User: My target is a bacterial PIN domain-containing protein, and my binder is a nanobody.

Target: MYTLDTNAIIYYLNGDKDAVQFLNKILARPVTLYVSAMVEIELFSSKNVSQIELSNIEAILETTFNVPIDSRVARLAAKLRRDFNIKIPDSAIAATALLTNTTLITRNDKDFRKIPDLKLERI

Starting nanobody: QVQLQESGGGLVQPGGSLRLSCAASGSISSFAILGWYRQPPGKQREWVATILRSGLIKYADSVKGRFAISRDNAKNTVYLQMNDLKPEDTAVYYCNADTRVAASWGQGTQVTVSS

A model of the two together, with the target as the first chain:
Amino acid sequence: MYTLDTNAIIYYLNGDKDAVQFLNKILARPVTLYVSAMVEIELFSSKNVSQIELSNIEAILETTFNVPIDSRVARLAAKLRRDFNIKIPDSAIAATALLTNTTLITRNDKDFRKIPDLKLERI
Amino acid sequence: QVQLQESGGGLVQPGGSLRLSCAASGSISSFAILGWYRQPPGKQREWVATILRSGLIKYADSVKGRFAISRDNAKNTVYLQMNDLKPEDTAVYYCNADTRVAASWGQGTQVTVSS
């Protein structure tokens, strides 16, 4: 049903009203949430992140399905990067949403809107 | 699959209090996200409160300051303390435990706030 961008998870954990309302509404339904391995890289790469903050990230990820960046995802991401001039992290995340046929949930939808077949929900 | 059973609902006057309990058939310490939801008459189920395994708590704006979610891992129970109840709080209340694989839901407990 949905693929989560990194900023959707960060805004949820920081208490952003729109992100909290939206994600808790989704958790009330039996829907599959996908997270690209690229999102995990970004979440766990933060410097000076407290142990509490890491535990919060882990809790959210436990409700999701991790999607590896295998050759199929990587080659689609490469095509999106060439065709739409998208940076590597966003191209991997967009490729994940396209291959799972899900709606990408993000705050920063500007670059993603360049991709014509990508379903988006801005939070 | 963990089974959840809500209790503590009932009829209460406006301004009253109720404490809801959600007993789990297994350990709740293994669940990343625990929550309370409610379904008012003729409306869709709406989110009320969430507690993460870390202890991070979030509330819907409509209940903030009046409701308190908590858990007791030793008793495998999640609680919702509801204070200053209003007629618009009338609903069936559900507890939820969410994991990567599937969400578990209870059967619900009715809360009616009426004079």
């Amino acid at each position: 049903m949905y693929t989560l961008d990194t900023n959707a998870i960060i805004y949820y954990l920081n208490g952003d009203k729109d992100a909290v309302q939206f994600l808790n509404k989704i958790l009330a339904r039996p829907v599959t949430l996908y997270v690209s391995a690229m999102v995990e890289i970004e979440l766990f790469s933060s410097k000076n992140v407290s142990q509490i903050e890491l535990s919060n990230i882990e809790a959210i990820l436990e409700t999701t399905f991790n999607v590896p960046i295998d050759s199929r995802v990587a080659r689609l991401a490469a095509k999106l990067r060439r065709d739409f001039n998208i940076k590597i992290p966003d191209s991997a995340i967009a490729a994940t949403a396209l291959l799972t046929n899900t709606t990408l949930i993000t705050r920063n939808d500007k670059d993603f809107r360049k991709i014509p077949d990508l379903k988006l929900e801005r939070i | 699959q963990v089974q959840l059973q809500e209790s503590g609902g009932g009829l209460v006057q406006p301004g009253g209090s109720l404490r809801l309990s959600c007993a789990a058939s297994g350990s709740i310490s293994s669940f990343a996200i625990l929550g309370w939801y409610r379904q008012p008459p003729g409306k869709q189920r709406e989110w009320v409160a969430t507690i993460l395994r870390s202890g991070l708590i979030k509330y819907a704006d409509s209940v903030k300051g009046r409701f308190a979610i908590s858990r007791d891992n030793a008793k495998n129970t999640v609680y919702l303390q509801m204070n200053d109840l209003k007629p618009e709080d009338t609903a069936v209340y559900y507890c939820n435990a969410d994991t990567r694989v599937a969400a578990s839901w209870g059967q619900g407990t009715q809360v009616t706030v009426s004079s």

Where is the site?

Model: It is mostly helical, spanning target residues from Y12 to P30 and from S55 to F65. Numbering is sequential along each chain, with no antibody scheme. All structures and binding effects here are computed, not measured, and may be mistaken.

User: Is weaker binding predicted for A to Y at position 32 with S to I at position 54?

Model: Yes, far weaker binding is predicted. In the starting binder, A32 in CDR1 rests against target A59 and E62, while S54 in CDR2 hydrogen-bonds to target N56. The mutant cannot be placed reliably, so crowding by the larger side chains is only an inference.

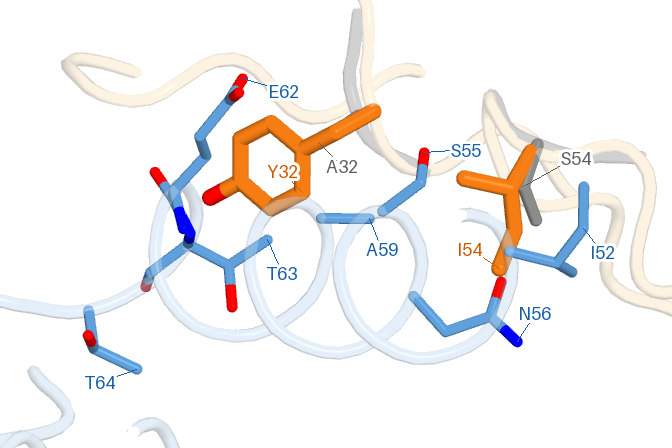
A to Y at 32 and S to I at 54 are overlaid on the earlier pose near target N56, A59 and E62, with old side chains gray, new ones orange and target residues blue. In every panel, a dashed line is a polar contact in that particular model; the discussion ignores those that don't recur across predictions.

User: Is D to T at position 98 with R to Y at position 100 favourable or unfavourable?

Model: Unfavourable, as modelled. In CDR3, D98 touches target T63, while R100 lies along target E62, T64 and F65, hydrogen-bonding to the T64 backbone. Tyrosine may not reproduce that network, but the mutant's placement is uncertain.

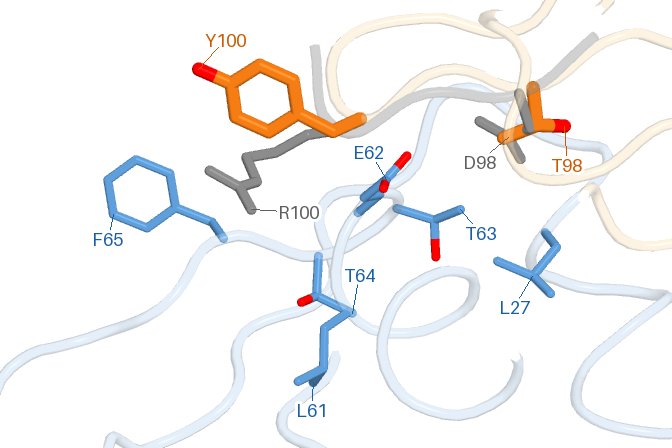
D to T at 98 and R to Y at 100 appear near target E62 through F65.

User: Sort I to M at position 33 with K to F at position 58: predicted stronger, weaker or unchanged?

Model: Much weaker, by prediction. Binder I33 contacts target L27 and T63; binder K58 meets target V20 and hydrogen-bonds to the target Y12 backbone. Phenylalanine's ring cannot make that bond, though no dependable structure emerges to show the cause.

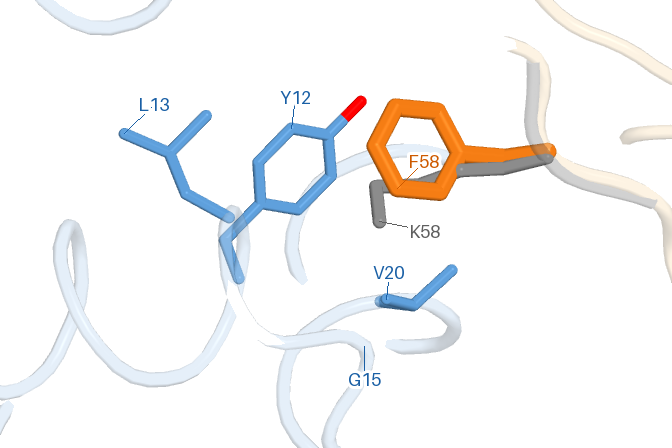
K to F at 58 is overlaid on the earlier pose near target Y12 and V20.

User: Is S to G at position 30 with R to F at position 53 predicted to weaken binding?

Model: Yes, a large loss is expected. Binder S30 only grazes target E62, but binder R53 forms a salt bridge with it, which phenylalanine cannot. How the mutant sits is unclear.

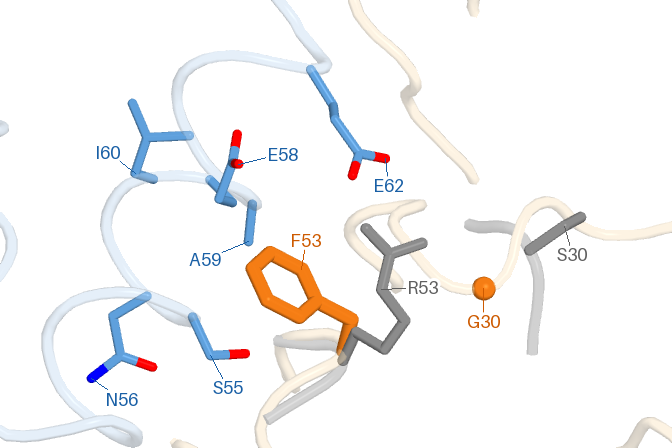
S to G at 30 and R to F at 53 are overlaid on the earlier pose near target E62.

User: Does S to Y at position 54 with N to D at position 96 help or hurt?

Model: It is predicted to hurt greatly. Tyrosine replaces the small serine bonded to target N56, and aspartate puts a charge near hydrophobic target L27. Either could matter; the new contacts are unresolved.

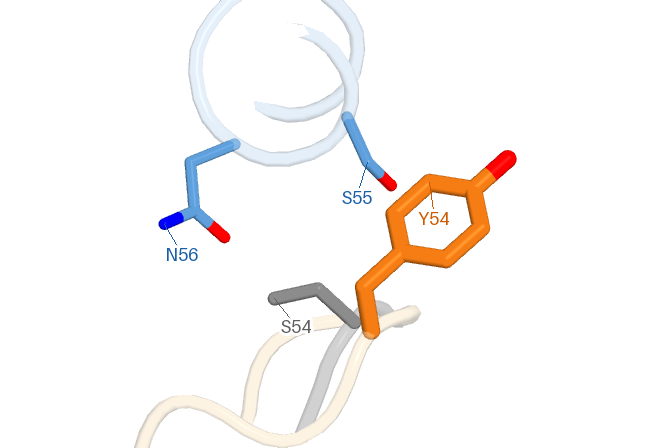
S to Y at 54 is overlaid on the earlier pose near target S55 and N56.

User: Is the prediction stronger, weaker or unchanged for K to N at position 58 with D to L at position 98?

Model: Stronger, as computed, so this becomes the working design. Binder N58 keeps target V20 but gives up Y12. Binder L98 meets target L27, whereas aspartate touches T63, and binder L56 gains target L13. Replacing a charge with leucine plausibly suits this hydrophobic patch, though neither substitution is tested alone.

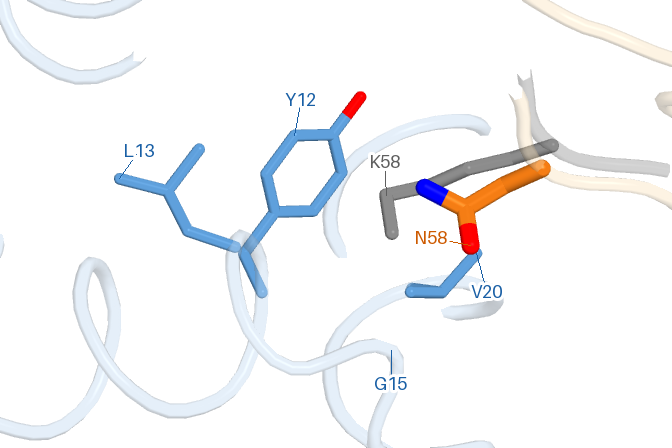
K to N at 58 appears near target Y12 and V20.

User: Is the mutant with L to F at position 98 and T to S at position 99 expected to bind less well than that?

Model: No, comparable binding is predicted, and the working design stays. Binder F98 still meets target L27, S99 loses a faint touch on target E62, and binder R100 gains target T64 and F65, without net benefit.

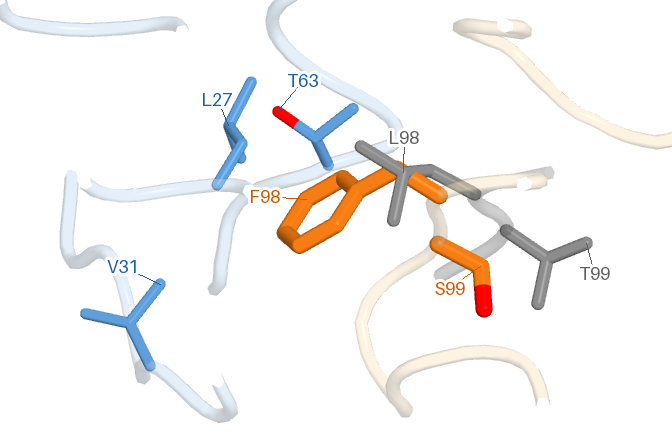
L to F at 98 and T to S at 99 appear near target L27 and T63.

User: Is T to N at position 99 with A to N at position 103 favourable or unfavourable?

Model: Highly favourable in the prediction, and both are carried forward. Like threonine, binder N99 only brushes target E62. Binder N103 skims target L27, A28 and R29, where alanine has no lasting contact. Such light contacts do not explain the gain.

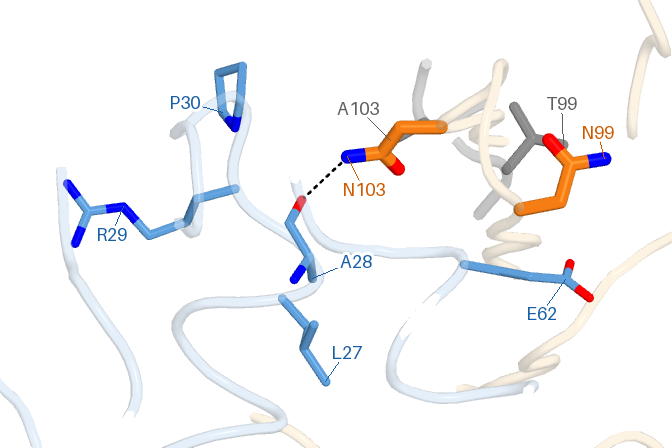
T to N at 99 and A to N at 103 appear near target L27 through P30 and E62.

User: Which bin fits the prediction for I to M at position 33 with L to Y at position 98: stronger, weaker or unchanged?

Model: Essentially unchanged, as modelled, so neither is kept. Binder residue 33 shifts from target T63 to L27, while Y98 touches both, as leucine does. Small gains and losses elsewhere may cancel.

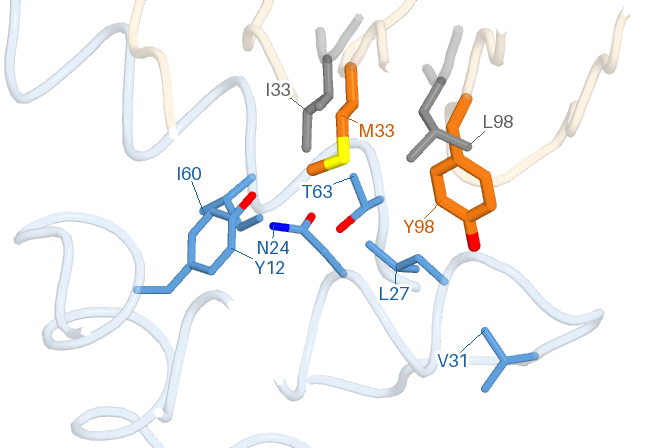
I to M at 33 and L to Y at 98 appear near target L27 and T63.

User: Is a loss expected from I to M at position 33 with N to R at position 58?

Model: Yes, weaker binding is predicted. Binder M33 adds target L27 to T63. Binder R58 keeps target V20, reaches G15 and hydrogen-bonds to the L13 backbone. These added contacts leave the decline unexplained.

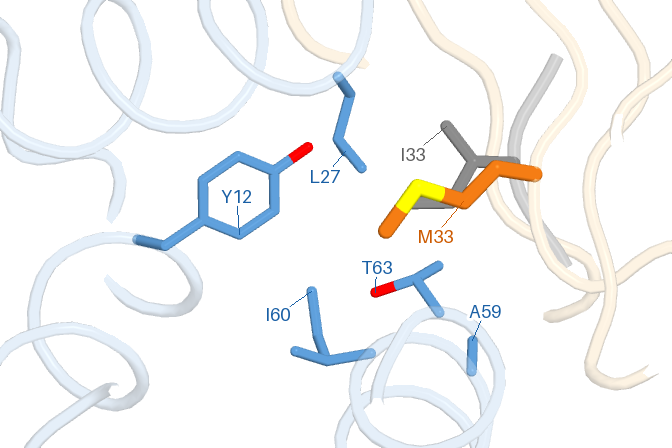
I to M at 33 appears near target L27 and T63.

User: Favourable or unfavourable: R to Y at position 53 with S to Y at position 54?

Model: Strongly unfavourable, by prediction. Binder Y53 loses the salt bridge to target E62, and Y54 trades the hydrogen bond to target N56 for contact with S55. Two bulky rings may fit this polar surface poorly.

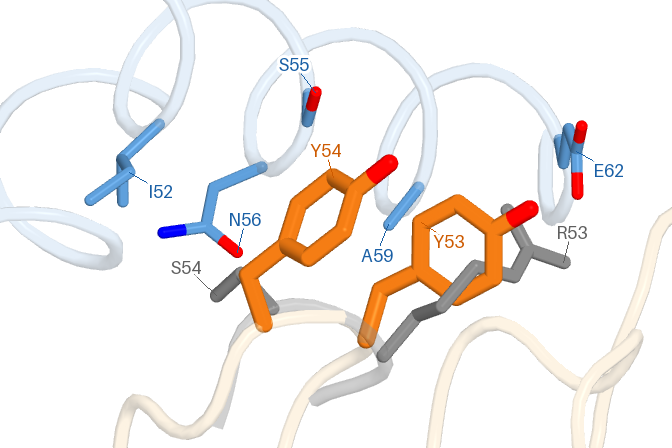
R to Y at 53 and S to Y at 54 appear near target S55, N56 and E62.

User: How would you sort T to I at position 50 with N to Q at position 99?

Model: As a far weaker predicted binder. In CDR2, I50 touches target N24 but lacks the hydroxyl through which threonine bonds to it. Binder Q99 and R100 both lose contact with target E62. Either region could be responsible.

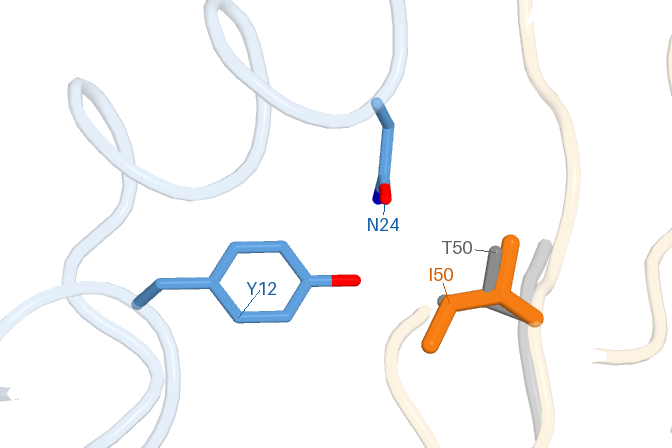
T to I at 50 appears near target Y12 and N24.

User: Is the mutant with L to S at position 56 and L to P at position 98 predicted to bind less well?

Model: Yes, weaker binding is predicted. Binder S56 hydrogen-bonds to target N56 but loses L13, and P98 keeps target L27 but loses T63. Reduced hydrophobic contact may outweigh the new hydrogen bonds, including those from binder N103 to the target backbone.

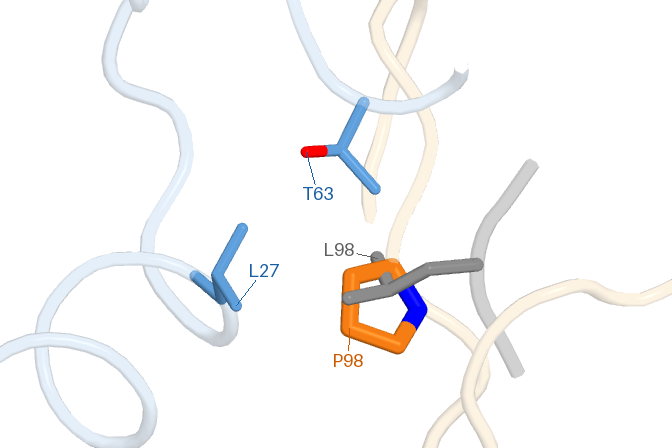
L to P at 98 appears near target L27 and T63.

User: Is R to S at position 53 with V to Y at position 101 favourable or unfavourable?

Model: Favourable, as computed, and both join the working design. Binder S53 gives up the salt bridge to target E62, while Y101 lies against target F65, which valine does not engage. Binder R100 also bonds to the target L61 backbone. The aromatic pairing may help, but its contribution is not isolated.

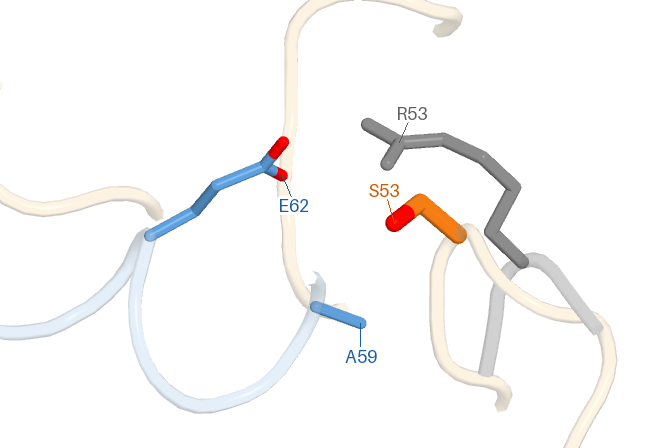
R to S at 53 appears near target A59 and E62.

User: Is the prediction stronger, weaker or unchanged for L to W at position 52 with S to V at position 54?

Model: Far weaker, as modelled. Binder W52 reaches beyond target A59 to Y12, I60 and T63. However, V54 cannot hydrogen-bond to target N56, and binder L56 loses target L13 and N56. The large ring may displace its neighbours.

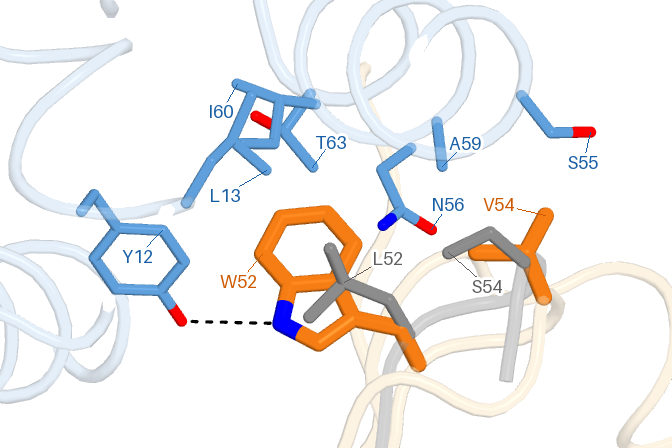
L to W at 52 and S to V at 54 appear near target Y12, N56 and A59.

User: Is T to L at position 50 with L to F at position 52 expected to weaken binding?

Model: Yes, that is the prediction. Binder L50 engages target N24 more than threonine does, and F52 adds target Y12 and I60. New hydrogen bonds form, but binder Y37 loses its bond to target N24 and binder L56 loses target L13, suggesting a shifted fit.

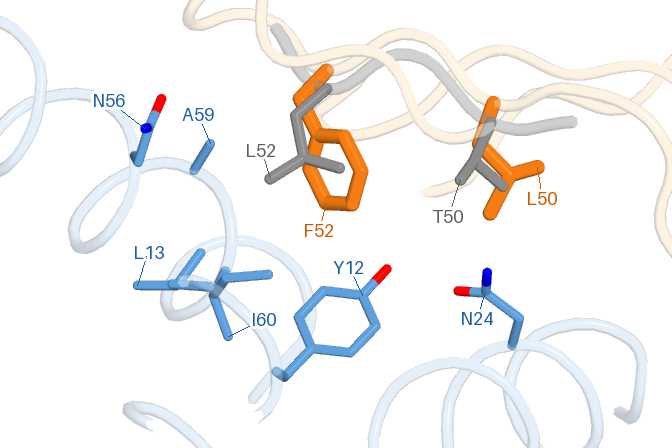
T to L at 50 and L to F at 52 appear near target Y12, N24 and I60.

User: Does L to F at position 52 with L to Y at position 98 help or hurt?

Model: It is expected to hurt greatly. Binder F52 again adds target Y12 and I60, and Y98 bonds to the target V31 backbone, but binder N103 loses its bond to target L27. Binder L56 loses target L13, as with every aromatic at 52, which suggests crowding.

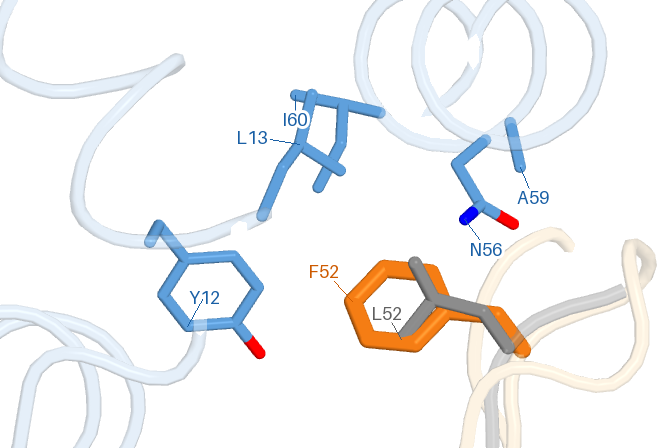
L to F at 52 appears near target Y12, L13 and I60.

User: Which design comes out best, and what does this target want?

Model: The working design with S53, N58, L98, N99, Y101 and N103 is predicted to bind far better than the start.

Final nanobody: QVQLQESGGGLVQPGGSLRLSCAASGSISSFAILGWYRQPPGKQREWVATILSSGLINYADSVKGRFAISRDNAKNTVYLQMNDLKPEDTAVYYCNALNRYANSWGQGTQVTVSS

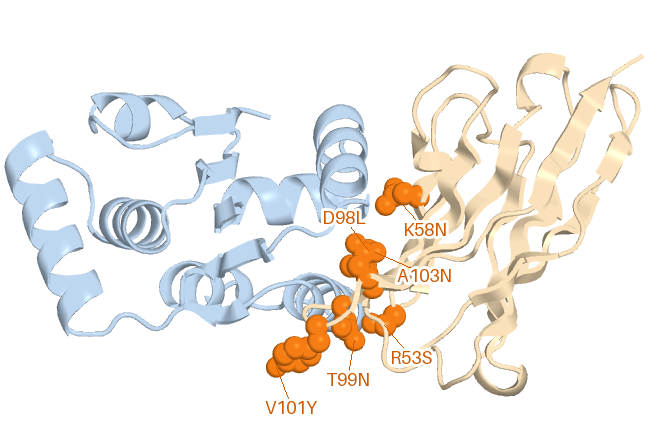
The final complex shows the target in pale blue and the binder in pale orange, with substituted side chains as orange spheres.

The predictions favour leucines at binder positions 52, 56 and 98, against target A59, L13 and L27 respectively, although 98 also appears to tolerate rings. In CDR3, they favour R100 and N103 hydrogen-bonding to the target backbone, with aromatic Y101 on target F65. Binder framework residues Y37, W47, D61 and W105 cover the target from K17 to A28.

Compact polar side chains are favoured at binder positions 50, 53, 54 and 58, and the salt bridge from 53 appears dispensable. Because substitutions come in pairs, individual preferences remain inferences, but the predictions argue against aromatics at 52 or 53, larger hydrophobic residues at 50, and replacing S54 or R100.